# Design review: a nanobody against a bacterial nucleotidyltransferase

Target nucleotidyltransferase: MKLDTSSLSNAINSLEKAINYSKEHFASHPNDGIGLEVIRAGVIQNFEFTYEICWKMIKRWLDNNYSESYTIGFSRRQIFRAGAENLLIKDFELWLTFHELRNKTSHTYDPEIAEEIYNQAENFLREAELLLSSLEARND

Starting nanobody, numbered sequentially along the chain: QVQLVESGGALVQPGGSLRLSCAASGFTVKDYRSRWYRQAPGKEREWVAGMLITSTIKSYEDSVKGRFTISRDDARNTVYLQMNSLKPEDTAVYYCNVADNKSYWGQGTQVTVSS

Structure prediction before any mutation:
């Protein structure tokens, strides 16, 4: 059964563009603290959006490959564990880290949490692309 | 029209090297993520290597890490897979994949590693 992976692909593109723009801006304007804060917010929003699509795509894949109600009631931890057991993702613990970071942004805006997400954004981008690549390898 | 054409597949001896090419037309590869997949007879298609838009972020399947290199030549609008230290288990049809909001595939090129 084919999955529509286009939303994940678009989200990955947007996140990468945000990260690249941030790197270019910092290289050109290293002392622009306000500009860096605004750009970081953009990277964080792309992380949040892409993260939500990632776990939902894993959930959808699992329901398609087992049964349509297979993941009803699954926690995020259970979804990522099942994803790892099915070789959709490799680094289960890293995905739990992403989940924890996403949770922290849902409750309050915290500059230290924002900086941690920003520092993890490239790792997340790599993991999201690996997930998409795994889904597309099996999308016949 | 968008098209990807793989080439460079051949019969080579174990330990040999090949460079696969994936020539694109109808779009510019430097703006997209690129991937190589392979499929051996009777097996599922598997991801081999990937490269993000910046071409500085590359990833490899564990069994090819250190032996295969994905790269891109923007002037020729071509993605490459350099394959060194080839093993019989590398025998497969290799497919180029370029991703945007749509995913584009080539037709594949056969690599056979045999003594």
């Amino acid at each position: 059964m084919k999955l529509d992976t286009s939303s994940l692909s678009n989200a990955i593109n947007s996140l990468e563009k945000a990260i690249n723009y941030s790197k270019e801006h910092f290289a050109s304007h290293p002392n622009d603290g306000i500009g860096l804060e605004v750009i970081r917010a953009g990277v964080i929003q792309n992380f949040e959006f892409t993260y939500e699509i990632c776990w939902k795509m894993i959930k959808r894949w699992l329901d398609n490959n087992y049964s349509e109600s297979y993941t009803i009631g699954f926690s995020r931890r259970q979804i990522f564990r099942a994803g790892a057991e099915n070789l959709l993702i490799k680094d289960f613990e890293l995905w739990l880290t992403f989940h924890e970071l996403r949770n922290k942004t849902s409750h309050t805006y915290d500059p230290e949490i924002a900086e941690e997400i920003y520092n993890q954004a490239e790792n997340f981008l790599r993991e999201a692309e690996l997930l998409l690549s795994s889904l597309e390898a099996r999308n016949d | 029209q968008v098209q990807l054409v793989e080439s460079g597949g051949a019969l080579v001896q174990p330990g040999g090297s090949l460079r696969l090419s994936c020539a694109a037309s109808g779009f510019t590869v430097k703006d997209y993520r690129s991937r190589w997949y392979r499929q051996a007879p009777g097996k599922e298609r598997e991801w081999v290597a990937g490269m993000l838009i910046t071409s500085t972020i590359k990833s490899y399947e564990d069994s090819v890490k250190g032996r295969f290199t994905i790269s891109r030549d923007d002037a020729r609008n071509t993605v490459y897979l350099q394959m060194n230290s080839l093993k019989p288990e590398d025998t497969a049809v290799y497919y180029c994949n370029v991703a945007d909001n749509k995913s584009y595939w080539g037709q594949g090129t056969q690599v056979t590693v045999s003594s």

All structures and outcomes here are computed predictions, untested by experiment.

## CDR3

The first candidate changed alanine 99 to asparagine and aspartate 100 to asparagine. Ala99 had no stable target contact, while the backbone of Asp100 hydrogen-bonded to target Ser9. With both changes introduced, binding was predicted to improve, and this became the current lead. Asn99 hydrogen-bonded to target Glu136, and Asn100 only grazed target Ser9 and Asn13. The new bond may have helped, as may removing a negative charge near an acidic surface, but neither change was tried alone.

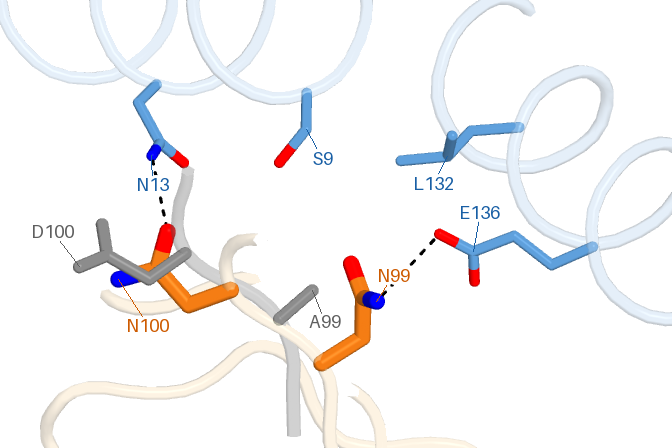
Alanine 99 to asparagine and aspartate 100 to asparagine near target Ser9, Asn13, Leu132 and Glu136, with old side chains gray, new ones orange and target residues blue. In every panel, a dashed line is a polar contact in that particular model; some don't hold up in repeat predictions, and the text doesn't count them.

Next came asparagine 101 to serine, at a residue that lightly touched target Ser9 and Asn10. Predicted affinity improved, and the change was carried forward. Ser101 brushed target Ser6, Ser9, Asn10 and Asn13. A smaller polar side chain may have fitted this edge more easily, though such faint contacts did not establish a reason.

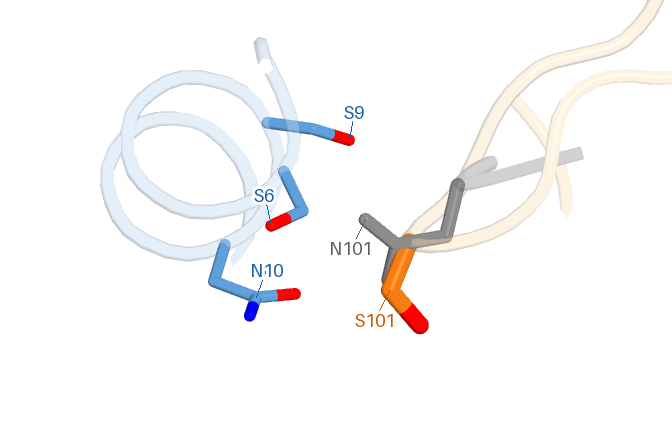
Asparagine 101 to serine, beside target Ser6, Ser9 and Asn10.

## Around target Glu129

One candidate changed arginine 35 to lysine in CDR1. The arginine formed a salt bridge with target Glu129, and both hydrogen-bonded to and packed against target Ser133. The modelled verdict was reduced binding, so arginine stayed. Lys35 kept those contacts and bridged to target Glu136 too. Elsewhere, binder Tyr37 and Arg45 gained hydrogen bonds to Glu136, while binder Thr54 and Ser103 lost theirs to target Asn20 and Glu136. Charge alone was apparently insufficient, and arginine's broad guanidinium group may have seated the binder better.

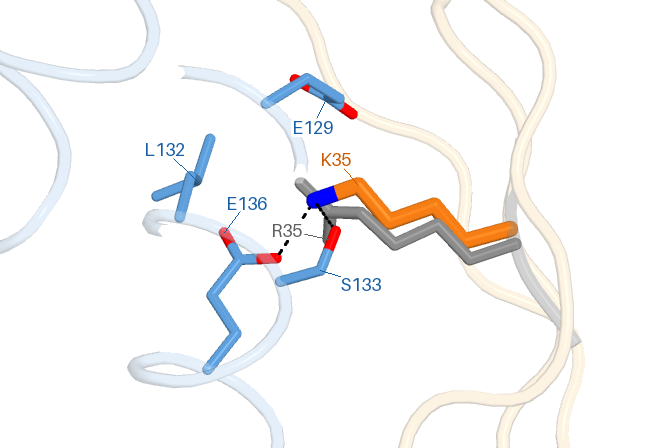
Arginine 35 to lysine, with target Glu129, Leu132, Ser133 and Glu136.

In CDR2, leucine 52 to methionine replaced a side chain lying against target Glu16, Leu125 and Glu129. The takeaway was better predicted binding, and this candidate became the current lead. Met52 touched the same residues. The backbone of binder Lys58 gained a hydrogen bond to target Arg126, while binder Ser103 lost its bond to target Glu136. Flexible, unbranched methionine probably fitted better between the leucine and the nonpolar stems of the glutamates.

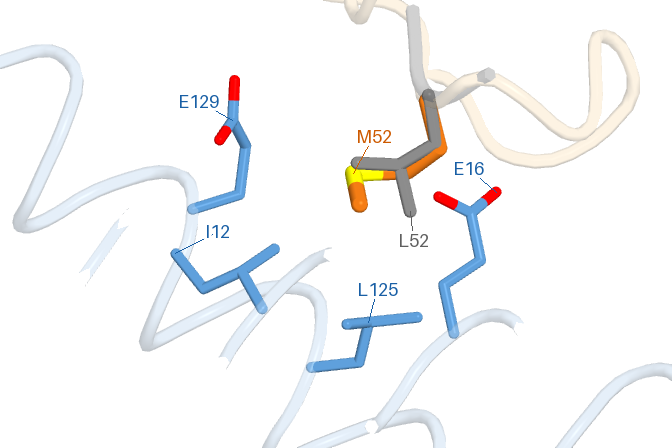
Leucine 52 to methionine, among target Ile12, Glu16, Leu125 and Glu129.

Asparagine 99 to valine altered a CDR3 residue that by then hydrogen-bonded to target Ser9 and Glu136. Bearing valine, the binder was expected to bind about as strongly, and the current lead stood. Val99 only skimmed target Ser9, Glu129 and Glu136. Binder Arg35 gained packing against target Leu132, and binder Asn100 lost a hydrogen bond to target Asn13. The lost bonds seemed to be worth little overall, perhaps because water could replace them.

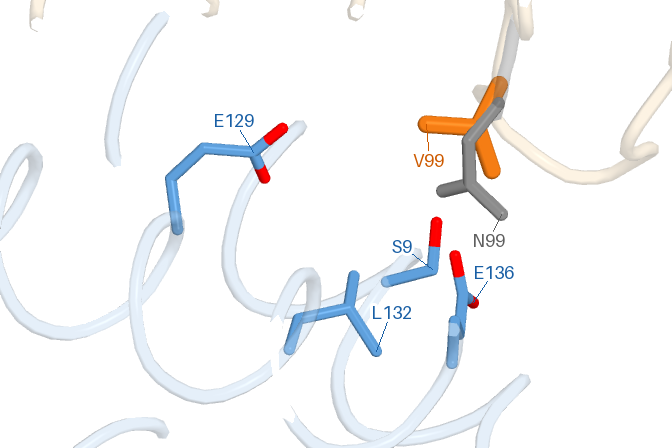
Asparagine 99 to valine, near target Ser9, Glu129, Leu132 and Glu136.

Another candidate combined arginine 35 to tyrosine with methionine 52 to tryptophan. Arg35 then bridged to target Glu129 and Glu136 and contacted Ser133, while Met52 rested on target Glu16, Leu125 and Glu129. When both were introduced, predicted binding weakened sharply, and the pair was dropped. No reliable bound arrangement emerged, so new contacts could not be assigned. Lost charge, aromatic crowding or both could have been responsible.

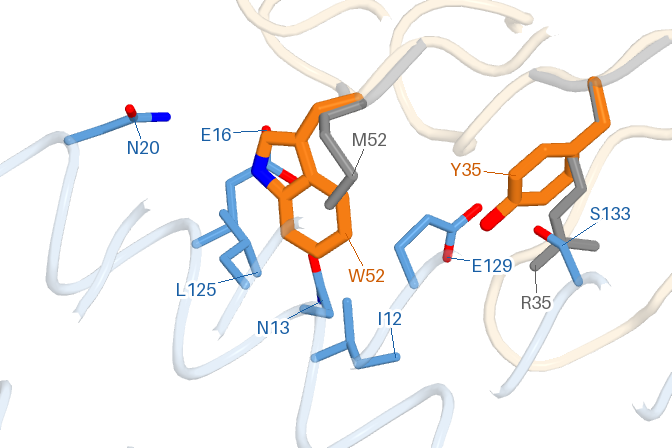
Arginine 35 to tyrosine and methionine 52 to tryptophan, overlaid on the earlier design's pose with target Ile12, Asn13, Glu16, Asn20, Leu125, Glu129 and Ser133.

## CDR2 and CDR3, near target Arg126 and Glu136

Lysine 58 to isoleucine changed a residue whose only target contact was a backbone hydrogen bond to Arg126. Computed affinity was roughly maintained, and lysine stayed. Ile58 made the same bond, and binder Ser103 regained its bond to target Glu136. Because the contact ran through the main chain, lysine's charge was probably unimportant.

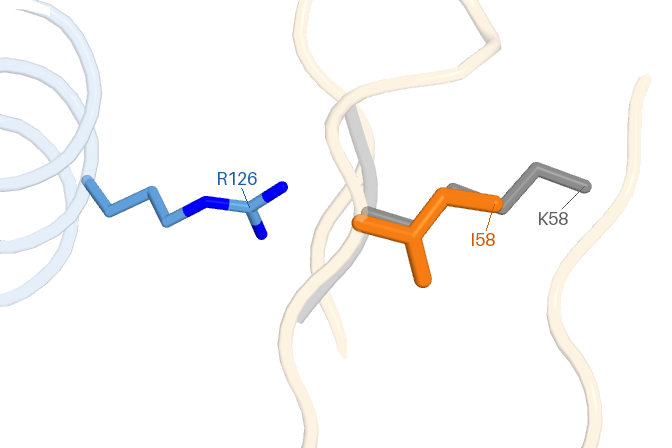
Lysine 58 to isoleucine, next to target Arg126.

Serine 103 to glycine removed a CDR3 side chain that made only glancing contact with target Glu136. The verdict was greatly reduced predicted binding, and the change was discarded. Gly103 had no lasting target contact. Far away in CDR2, binder Thr54 lost its bond to target Asn20, and binder Ile57 and Lys58 lost their contacts with target Arg126. The small local loss did not explain so large an effect, though glycine may have loosened CDR3 and shifted the whole binder.

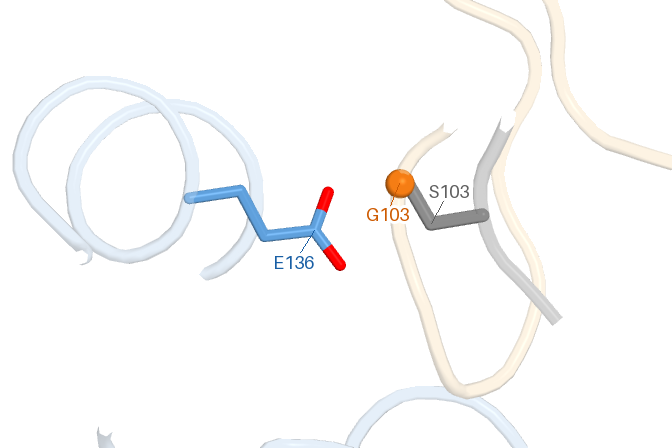
Serine 103 to glycine, near target Glu136.

Threonine 54 to serine was paired with isoleucine 57 to leucine. Thr54 hydrogen-bonded to target Glu16 and Asn20 and packed against the latter, while Ile57 lay against target Glu122 and Arg126. Here, modelled binding held about steady, so the current lead remained. Ser54 kept only a backbone bond to Glu16, Leu57 packed only against Glu122, and binder Ser103 bonded to target Glu136. This edge appeared to tolerate conservative replacements.

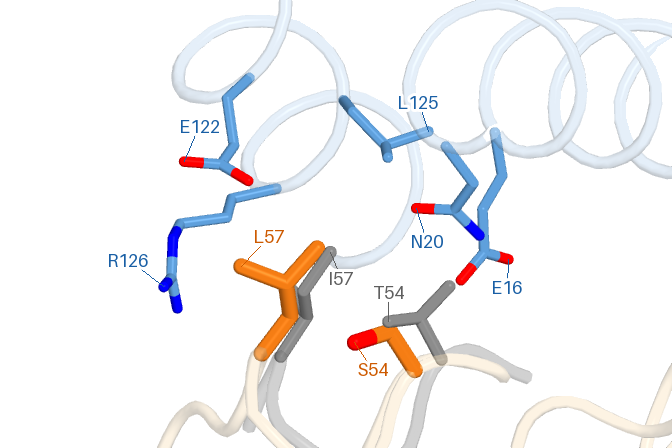
Threonine 54 to serine and isoleucine 57 to leucine, with target Glu16, Asn20, Glu122, Leu125 and Arg126.

At the base of CDR3, asparagine 97 to phenylalanine replaced a residue that scarcely reached target Glu136. Carrying phenylalanine, the binder was predicted to bind far less strongly, and asparagine was retained. Phe97 packed against Glu136, but binder Arg33 lost its packing on target Glu129, and binder Thr54 lost its bond to target Asn20. The ring may have wedged the surfaces apart, or shielded a carboxylate without offering it a polar partner.

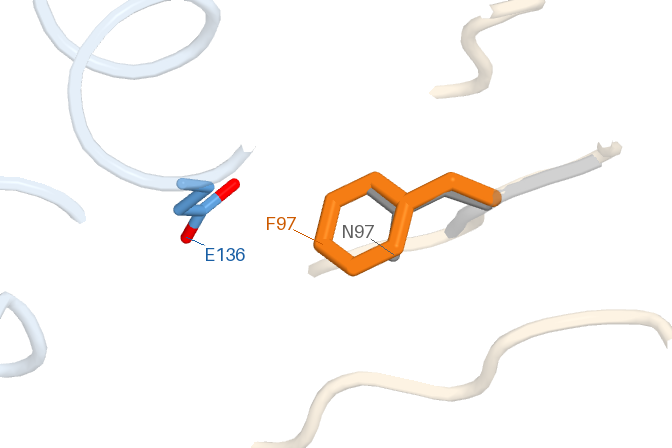
Asparagine 97 to phenylalanine, beside target Glu136.

Isoleucine 57 to leucine was also tried with asparagine 99 to alanine. Ile57 contacted target Glu122 and Arg126, and Asn99 bonded to target Ser9 and Glu136. With this pair introduced, expected binding stayed about the same, and neither change was adopted. Leu57 packed only against Arg126, and Ala99 just grazed Ser9. Binder Arg35 lost packing on target Ser133, and binder Thr54 and Lys58 each lost a hydrogen bond, to target Glu16 and Arg126 respectively. As with valine, the result suggested that Asn99 was dispensable.

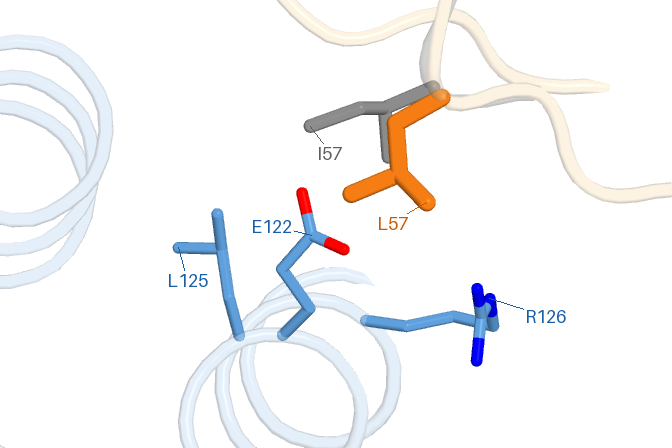
Isoleucine 57 to leucine, near target Glu122, Leu125 and Arg126.

Lysine 58 to proline revisited the residue whose backbone bonded to target Arg126. Predicted affinity worsened, and the change was set aside. Pro58 made no persistent target contact, and binder Ile57 came away from Arg126. New contacts from binder Glu44 to target Arg138, and from binder Ser103 and Trp105 to target Glu136, did not compensate. Unlike isoleucine, proline lacks an amide hydrogen and restricts the backbone, so it probably distorted this stretch of CDR2.

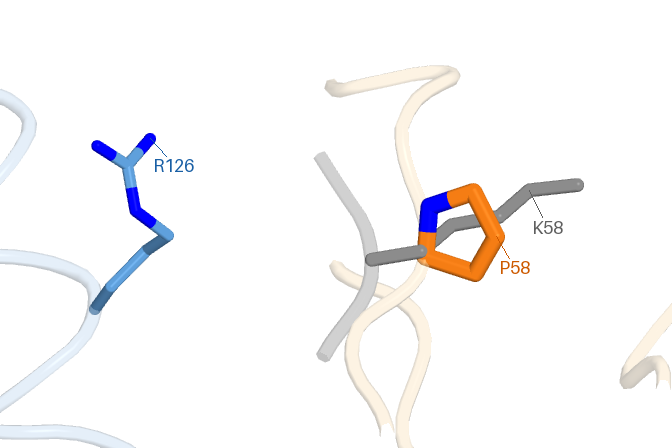
Lysine 58 to proline, next to target Arg126.

## Contacts near target Ser9 and Glu122

In CDR1, arginine 33 to tyrosine replaced a residue that hydrogen-bonded to target Ser9, packed against target Ile12 and Glu129, and formed a salt bridge with Glu129. The computed verdict was much weaker binding, so arginine stayed. The candidate had no dependable docked structure. Arginine's long, charged side chain linked two target helices, a role that a rigid, neutral ring was unlikely to fill.

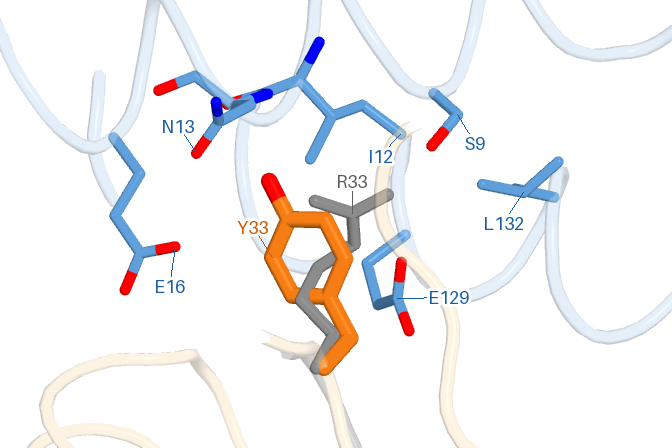
Arginine 33 to tyrosine, overlaid on the earlier design's pose with target Ser9, Ile12, Asn13, Glu16, Glu129 and Leu132.

Asparagine 100 to glutamine lengthened a side chain that hydrogen-bonded to target Asn13. The takeaway was little change in predicted binding, and the current lead was kept. Gln100 only brushed target Ser9, Asn10 and Asn13, while binder Ser103 bonded to target Glu136. Either neutral amide seemed acceptable, with or without the bond to Asn13.

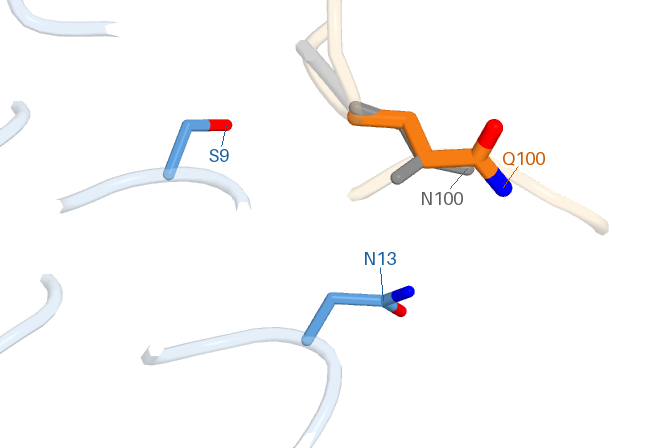
Asparagine 100 to glutamine, beside target Ser9 and Asn13.

Isoleucine 57 to tyrosine enlarged the side chain resting on target Glu122 and Arg126. Bearing tyrosine, the binder was expected to bind less strongly, and isoleucine stayed. Tyr57 packed only against Arg126. Binder Arg35 gained contact with target Leu132, but binder Tyr37 lost packing on target Ser133, and binder Thr54 and Lys58 each lost a hydrogen bond, to target Glu16 and Arg126. Leucine candidates had shed similar contacts without penalty, so the ring's bulk or shape was the likelier problem.

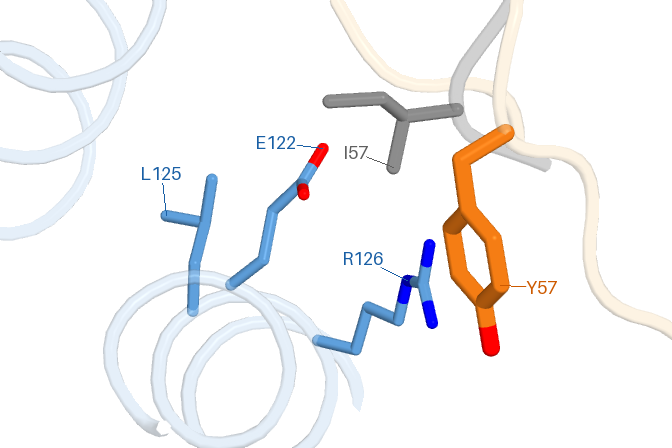
Isoleucine 57 to tyrosine, with target Glu122, Leu125 and Arg126.

## The whole interface

The best design carried leucine 52 to methionine, alanine 99 to asparagine, aspartate 100 to asparagine and asparagine 101 to serine. It was predicted to bind far better than the starting nanobody, with a confidently modelled interface.

Final sequence: QVQLVESGGALVQPGGSLRLSCAASGFTVKDYRSRWYRQAPGKEREWVAGMMITSTIKSYEDSVKGRFTISRDDARNTVYLQMNSLKPEDTAVYYCNVNNSKSYWGQGTQVTVSS

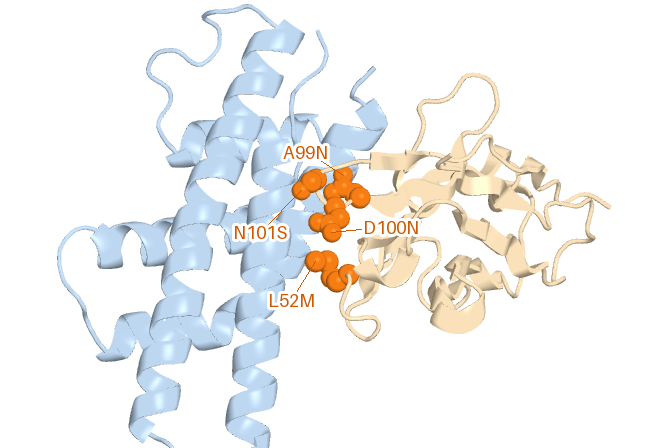
The final complex, with the target pale blue, the binder pale orange and side chains that differ from the start shown as orange spheres.

Against this helical, acidic face, the predictions favored arginines at binder positions 33 and 35, both pairing with target Glu129 and the latter also with Glu136. Even lysine fell short at 35. Binder position 52 favored flexible, hydrophobic methionine against target Glu16, Leu125 and Glu129. Binder framework residues Tyr37 and Trp47 covered target Leu130, Ser133 and Ala137, and binder Arg45 and Asp62 paired with target Asp140 and Lys90, but none of these was varied.

At the binder's edges, the predictions favored an aliphatic residue at 57, an undistorted backbone at 58, a neutral amide at 100, and serine at 101 and 103. Position 99 accepted asparagine, valine or alanine, and 54 tolerated serine alongside Leu57. They argued against proline at 58, glycine at 103, and aromatic rings at 33, 57 and 97 or at 35 and 52 together.